# Mutating a minibinder against an HxlR-type helix-turn-helix protein

The target is an HTH hxlR-type domain-containing protein from Pseudomonadota.

Target sequence: MDGLLRLISGPWTTFILWQMSQVEKIRFGELKRAVPGISSRVLTERLRKLEGAGLVHREYVPTVPPQVSYSLTKEGWMLRGVLEQMNDVAHKLGLNVPCHMSNSKDAA

Starting binder: NPLSKKEKKEISKEQREELEGLKKNIKKFSIQWLLLGYGSLYIIKNGMKKNGFSEKLLKEIEEVMEMLKKRIKEVQ

Computed backbone of the complex, before any changes:
């Protein structure tokens, strides 16, 4: 868990990785538009951190103008399980449905 | 514990910035983003507690989690 905190220190990283898991590759502007409220500074910092950790691959295509896109590496795809667990927490706590935990004791 | 004091300080600063961003945008989030944000903070908070992050930060996270939970109930 402590190593995970270096990589996923907050929900912005979770949101970025979640969005990237929905597509094969995505450009910076597309990702920024897909993650509500994220600033360019935060997105840049998080992508550099994820690239440096080997979880994100940055592809440079030397066209005019140059095209830059981002994708999950094999190691990045291995985090899909953690992302699914994060997504499942709210359901298991009964915040949306079904009420496995919360509705049988639906006091929350 | 492999997290250094400097690393914890930097992670705490980043987390507070993320909490501010979430609060400012909470009304714009779809139900999917609300649920994912809550689950992310739940797991992150538990990890931070086990790694000895400050109780003040943990309380700040809990406050935002309660805001997300309330918002989830509002949008069903």
């Amino acid at each position: 868990m402590d190593g995970l905190l270096r990589l996923i220190s907050g929900p912005w990283t979770t949101f970025i990785l979640w969005q990237m898991s929905q597509v094969e590759k995505i450009r910076f502007g597309e990702l920024k538009r897909a993650v509500p409220g994220i600033s360019s500074r935060v997105l840049t910092e998080r992508l550099r951190k994820l690239e440096g950790a080997g979880l994100v691959h940055r592809e440079y295509v030397p066209t005019v103008p140059p095209q830059v896109s981002y994708s999950l590496t094999k190691e990045g795809w291995m985090l899909r399980g953690v992302l699914e667990q994060m997504n499942d927490v709210a359901h298991k706590l009964g915040l949306n449905v079904p009420c496995h935990m919360s509705n049988s004791k639906d006091a929350a | 514990n492999p997290l250094s004091k400097k690393e914890k300080k930097e992670i705490s600063k980043e987390q507070r910035e993320e909490l501010e961003g979430l609060k400012k945008n909470i009304k714009k989030f779809s139900i999917q983003w609300l649920l994912l944000g809550y689950g992310s903070l739940y797991i992150i908070k538990n990890g931070m507690k086990k790694n000895g992050f400050s109780e003040k930060l943990l309380k700040e996270i809990e406050e935002v989690m309660e805001m997300l939970k309330k918002r989830i109930k509002e949008v069903q």

All structures and effects described here come from computation, and none from experiment.

## Helix 2 and the C-terminus

Q: Binder L36, in helix 2, rests against target T14, F15, W18, M86 and N87. What is the predicted binding consequence of L36E?

A: Greatly reduced binding. The mutant has no reliable modelled position on the target, probably because a charge is costly to bury in this largely hydrophobic patch.

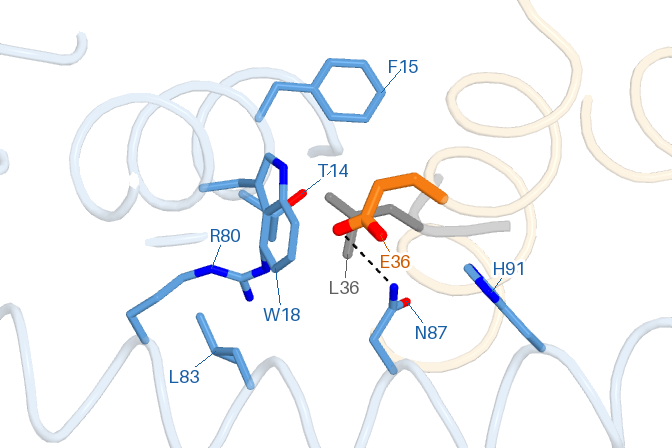
L36E near target T14, F15, W18 and N87, with the old side chain gray, the new one orange and target residues blue. In every panel, a dashed line is a polar contact in that particular model; the text counts only contacts that most of the models share.

Q: Binder I43, also in helix 2, touches target M1, Q85, M86 and V89. Would I43F disrupt binding?

A: No, it enhances predicted binding. Phenylalanine meets the same residues, and its broad ring may cover them more fully. This mutant becomes the best design so far.

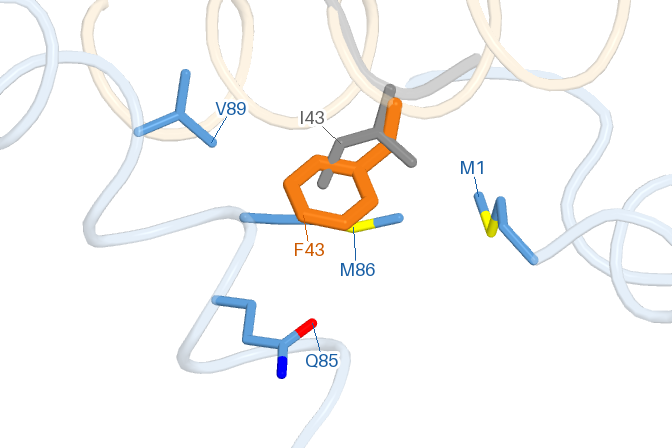
I43F with target M1, Q85, M86 and V89.

Q: If we make L36D, replacing the leucine beside target T14, F15 and W18, do we lose affinity?

A: Yes, predicted affinity falls sharply, and again no dependable complex emerges. Shortening the acid does not help, which suggests that the site needs a nonpolar side chain.

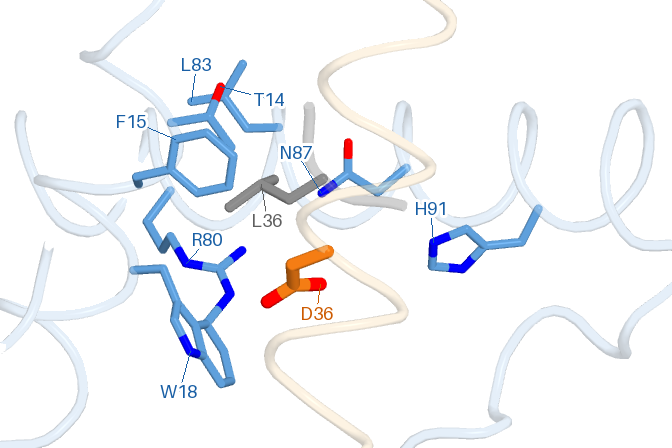
L36D near target T14, F15, W18 and N87.

Q: Binder I31 has no lasting target contact, and the C-terminal Q76 touches target P98. After I31W and Q76N, does the binder attach better?

A: No, it is predicted to attach far less well. W31 reaches target V97, P98, H100 and M101, while N76 keeps P98 and hydrogen-bonds to the backbone of target N96. However, binder S40 loses target P11 and T14, and binder L35 loses target N96. The new contacts may pull helix 2 out of place, though neither mutation can be singled out.

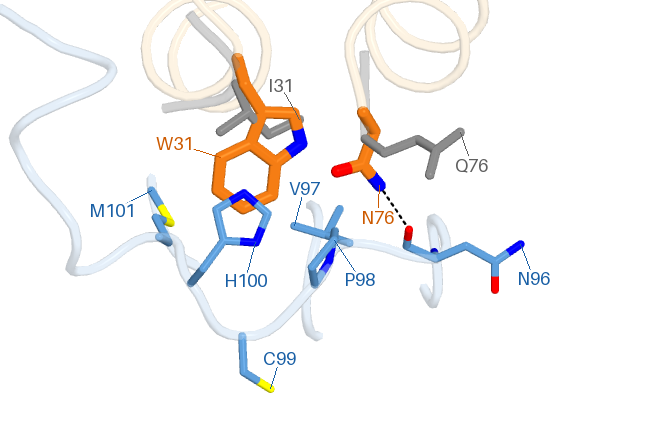
I31W and Q76N along the target stretch from N96 to M101.

Q: Binder Y38 lies against target V89 and L95. What does Y38W do to predicted binding?

A: It reduces it. Tryptophan keeps L95 and trades V89 for A90 and L93, while the binder's N-terminus loses its backbone hydrogen bonds to target R6. The larger ring may shift how the whole binder sits.

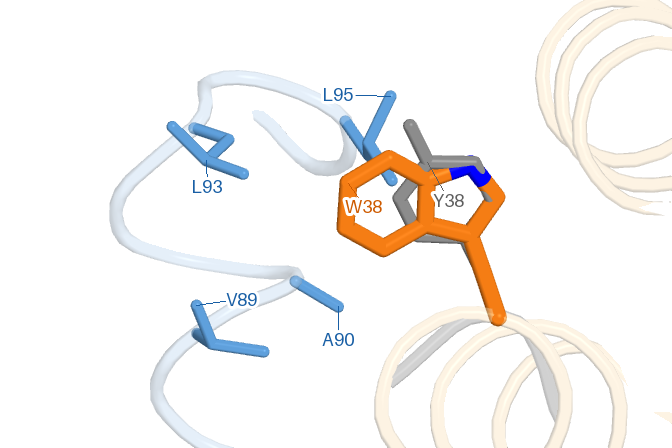
Y38W with target V89, A90, L93 and L95.

## The N-terminal loop, helix 1 and its neighbours

Q: Binder L3, in the N-terminal loop, touches target L5 and R6. Would L3Y disrupt binding?

A: Yes, predicted binding is severely disrupted, and the mutant cannot be placed with confidence. Tyrosine may be awkward to accommodate in this design, but there are no contacts to show why.

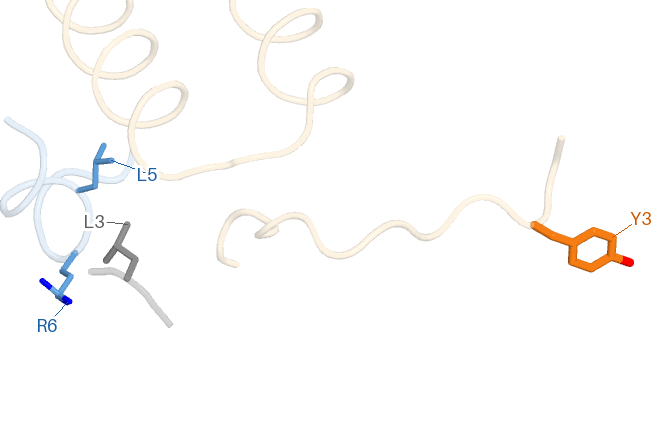
L3Y laid onto the earlier design's pose, beside target L5 and R6.

Q: Binder E18, in helix 1, touches target G10, P11 and W12, hydrogen-bonds to the W12 backbone and forms a salt bridge with R46. Binder W33, in helix 2, covers target F15, W18, V35 and P36. If we make E18D and W33L, do we lose affinity?

A: No, the prediction is that we gain it. D18 keeps W12 contact and the R46 salt bridge, and L33 keeps only F15. Binder E14 now also pairs with target R46, though it comes near the like-charged target E45. Smaller side chains may let helix 1 settle against R46, but the credit belongs to the pair. Both mutations join I43F in the best design so far.

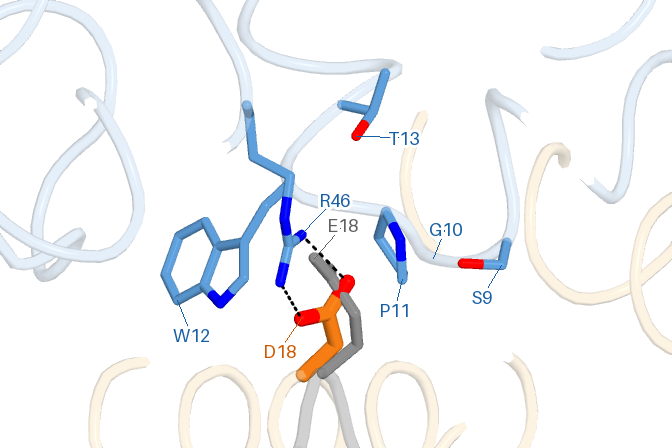
E18D with target G10, P11, W12 and R46.

Q: Binder L3 still touches target L5 and R6, and binder I11 only grazes target L5, R6 and S9. After L3Y and I11T, does the binder attach better?

A: No, it is predicted to attach about as before. Y3 keeps R6 alone, and T11 makes no lasting contact. Tyrosine's effect at position 3 seems to depend on context, with either I11T or the newly adopted mutations making the difference. The pair is not kept.

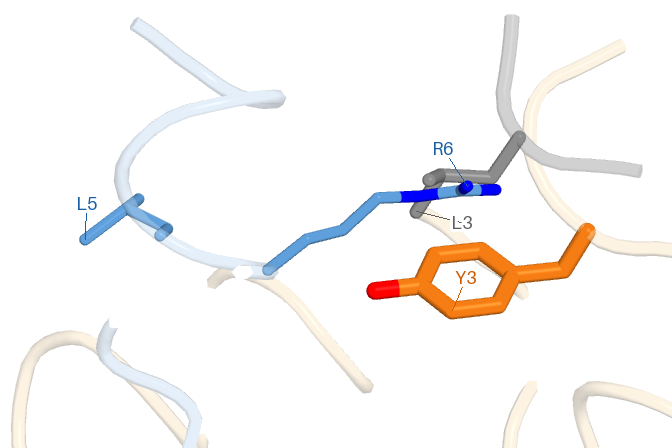
L3Y beside target L5 and R6.

## Helix 2 and the target's N-terminal region

Q: Binder L35 touches target A90. What is the predicted consequence of L35F?

A: Essentially unaltered binding, so leucine stays. The ring adds target H91 and L95, but this edge of the interface apparently has room for bulk without rewarding it.

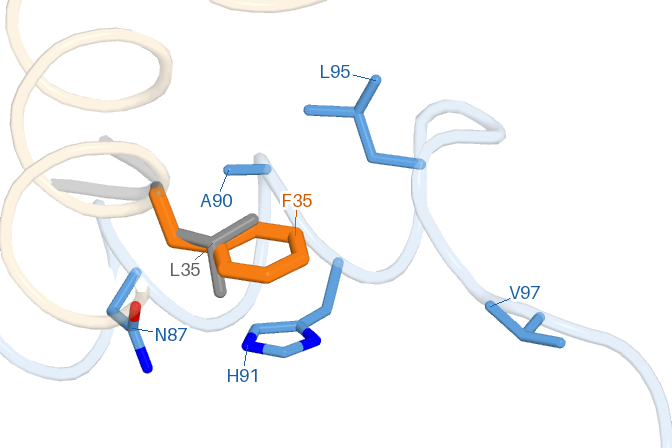
L35F with target A90, H91 and L95.

Q: In helix 2, binder L41 touches target P11 and binder M48 touches target L5. Would L41K with M48F disrupt binding?

A: Yes, predicted binding suffers badly, and no trustworthy arrangement is found. Lysine brings a charge to a nonpolar contact, and phenylalanine swaps a flexible chain for a rigid ring. Either or both could be responsible.

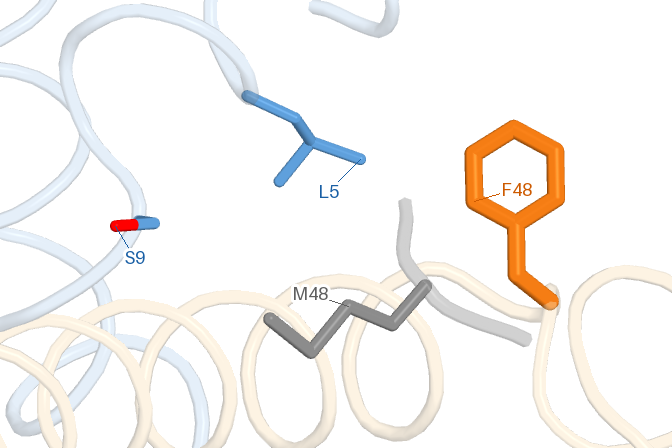
M48F laid onto the earlier design's pose, near target L5 and S9.

Q: If we make L3I, changing the binder leucine that meets target L5 and R6, do we lose affinity?

A: Yes, predicted affinity falls a long way. I3 has no stable target contact. Binder N1 and E7 lose their polar links to target R6, and binder E14 loses its hydrogen bond to target S9. Isoleucine branches closer to the backbone than leucine does, which may unseat the loop.

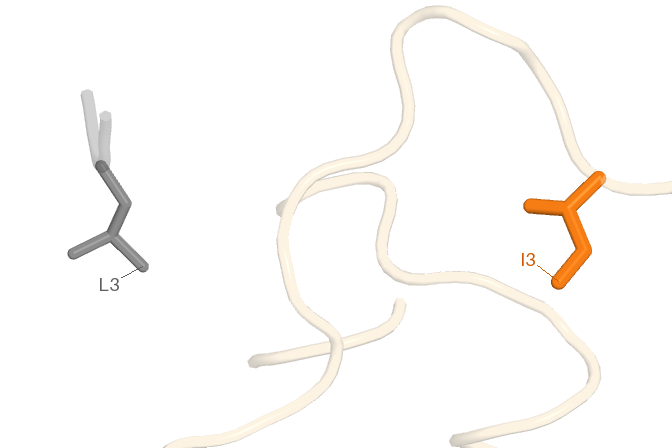
L3I with the old binder laid onto the new pose and no target residue close enough to draw.

## The rim of the interface

Q: Binder L22, in helix 1, touches target P11 and W12, and binder L33 touches target F15. After L22H and L33K, does the binder attach better?

A: No, it is predicted to attach less well. H22 adds target F15, while K33 adds target P36 and a hydrogen bond to the backbone of target A34. These gains may not repay the cost of shielding polar groups from water beside F15, though the two effects cannot be separated.

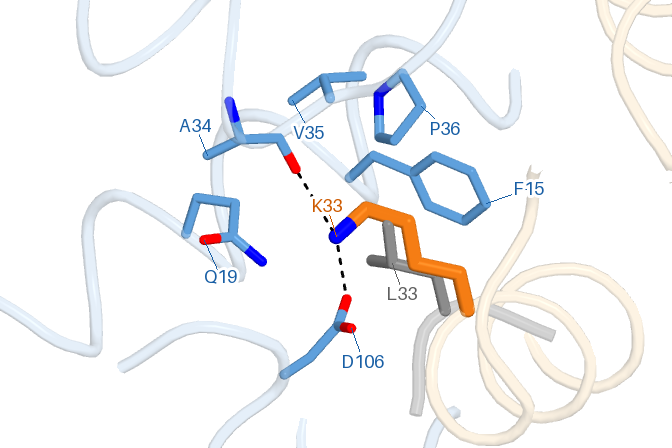
L33K with target F15, A34 and P36.

Q: Binder N1 hydrogen-bonds through its backbone to target R6. What is the predicted consequence of N1F?

A: Much the same binding, and the mutation is set aside. The hydrogen bond survives, as expected for a contact that does not use the side chain.

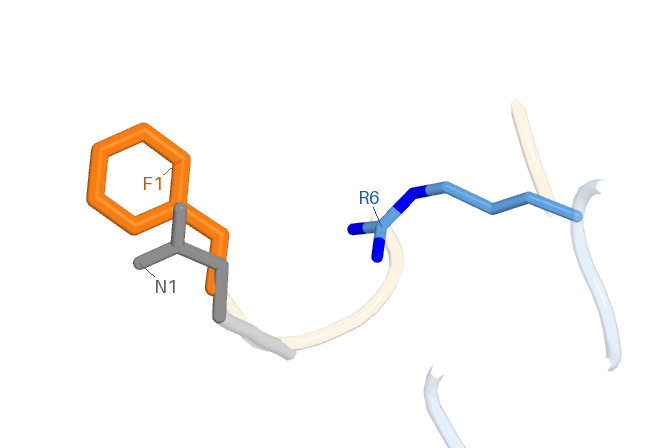
N1F beside target R6.

Q: Binder N51, in helix 2, hydrogen-bonds to target D2. Would N51S disrupt binding?

A: No, predicted binding looks undisturbed. Serine also hydrogen-bonds to D2, so either small polar donor seems adequate. Asparagine is retained.

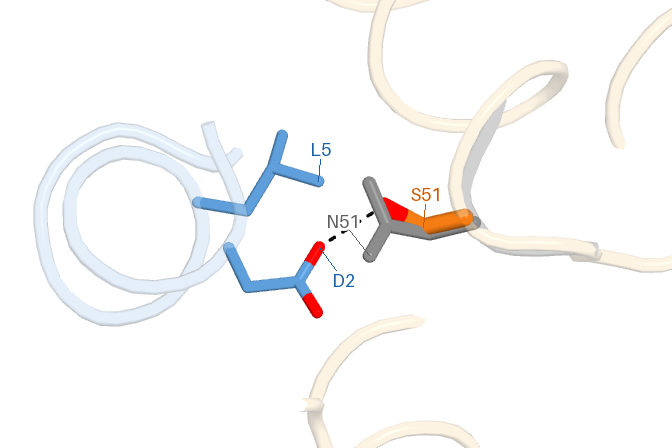
N51S near target D2 and L5.

Q: Binder Q76 touches target V97. If we make Q76L, do we lose affinity?

A: No, predicted affinity is kept, without a gain to carry forward. Leucine reaches target P98 as well, but contacts at a probably mobile chain end may be worth little.

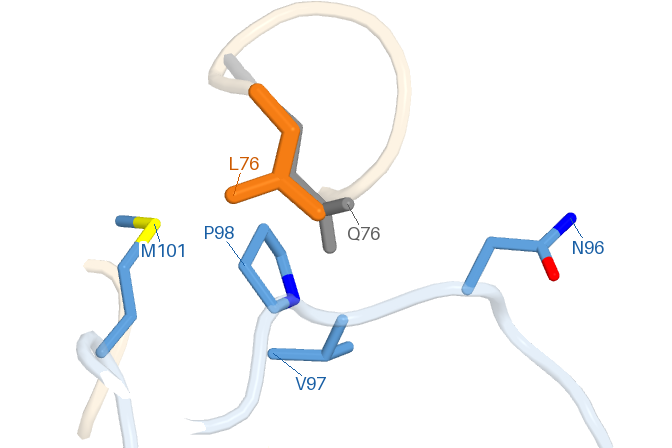
Q76L with target V97 and P98.

## The face around target P11 and T14

Q: Binder S40, in helix 2, touches target T14. After S40H, does the binder attach better?

A: Yes, it is predicted to attach better. Histidine lies against target S9, G10, P11 and T14, hydrogen-bonding to T14 and to the S9 backbone. It probably fills space that serine leaves empty while finding partners for its polar atoms. S40H is added to the best design so far.

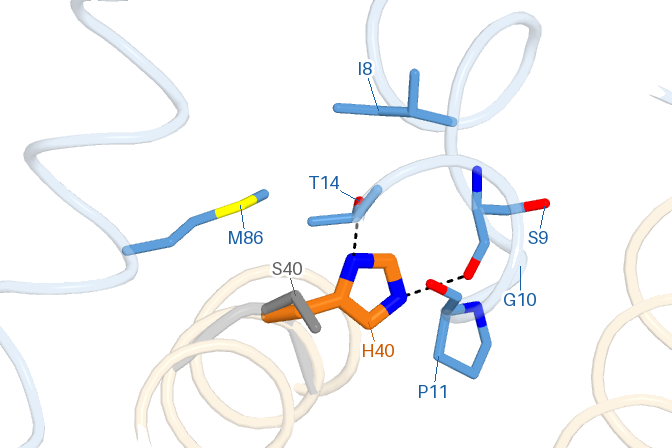
S40H with target S9, G10, P11 and T14.

Q: Binder I31 just brushes target N96. What is the predicted consequence of I31V?

A: No real change in binding, so I31 remains. Valine has no persistent target contact, and there was probably little to lose.

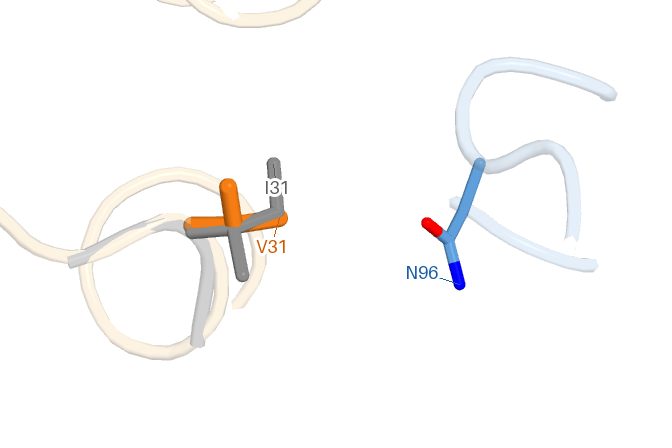
I31V near target N96.

Q: Binder L22 touches target P11 and W12, and binder Y38 touches target L93 and L95. Would L22F with Y38F disrupt binding?

A: No, predicted binding stays about level, and neither mutation is adopted. F22 adds target F15 and F38 adds target V89. Both sites remain hydrophobic, and the Y38 hydroxyl seems dispensable, at least in this pairing.

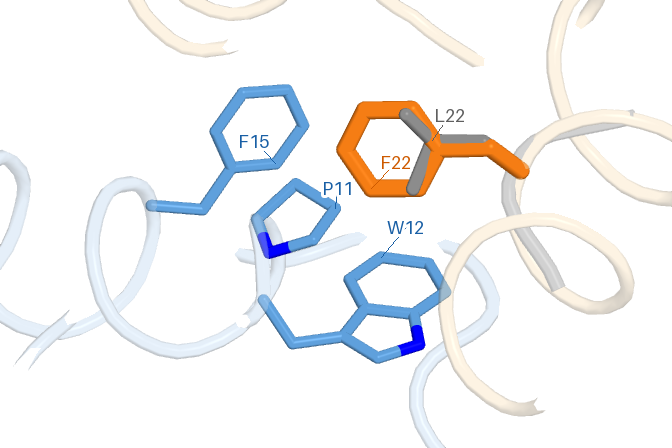
L22F with target P11, W12 and F15.

Q: Binder L36 sits against target T14, F15 and W18, and binder G39 lightly touches target M86 and V89. If we make L36Q and G39A, do we lose affinity?

A: Yes, predicted affinity falls. Q36 keeps F15 and W18, loses T14 and hydrogen-bonds to target N87, which A39 also touches. Binder L35 loses target A90 and N96. A neutral polar group at position 36 appears less damaging than an acid but still a poor substitute for leucine, although the added methyl at 39 may share the blame.

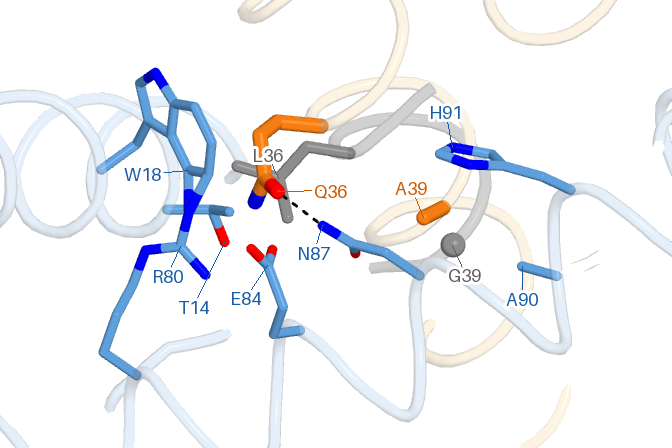
L36Q and G39A near target T14, W18, N87 and A90.

## What the target asks of a binder

The best design overall carries E18D, W33L, S40H and I43F. It has a confidently modelled interface and is predicted to bind far better than the starting binder.

Final sequence: NPLSKKEKKEISKEQREDLEGLKKNIKKFSIQLLLLGYGHLYFIKNGMKKNGFSEKLLKEIEEVMEMLKKRIKEVQ

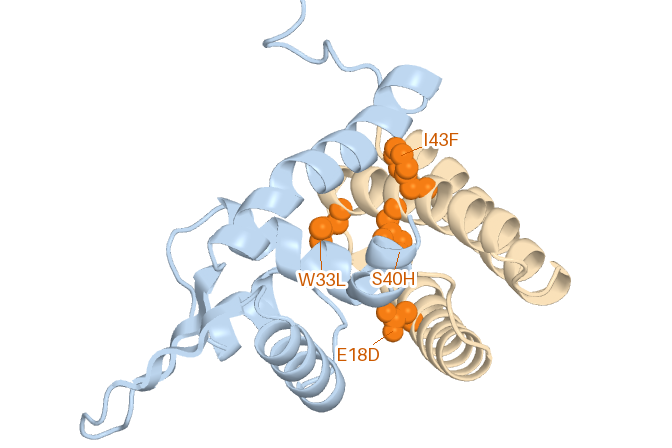
The final complex, with the target pale blue, the binder pale orange and the side chains that differ from the start as orange spheres.

The predictions favor a largely hydrophobic helix 2. Leucine at binder position 36 suits target T14, F15 and W18, and phenylalanine at 43 suits target Q85, M86 and V89. Between them, histidine at 40 offers both shape and hydrogen bonds to target S9 and T14. Tyrosine at 38 covers target L93 and L95, where phenylalanine also appears acceptable.

On helix 1, the predictions favor acids facing the target's basic residues: binder E14 meets target R46 and K49, and binder D18 meets R46, with D18 supported only in combination with L33. Leucine is the safest choice at binder position 3, beside target L5 and R6. Binder positions 1, 31, 35, 51 and 76 each tolerate a substitution without predicted benefit.

The predictions argue against acids at binder position 36, isoleucine at 3 and tryptophan at 38, and they make tyrosine at 3 a risk. They also disfavor the pairs L41K with M48F, L22H with L33K, I31W with Q76N, and L36Q with G39A. Extra contacts at the rim do not by themselves improve predicted binding, especially when contacts along helix 2 are lost.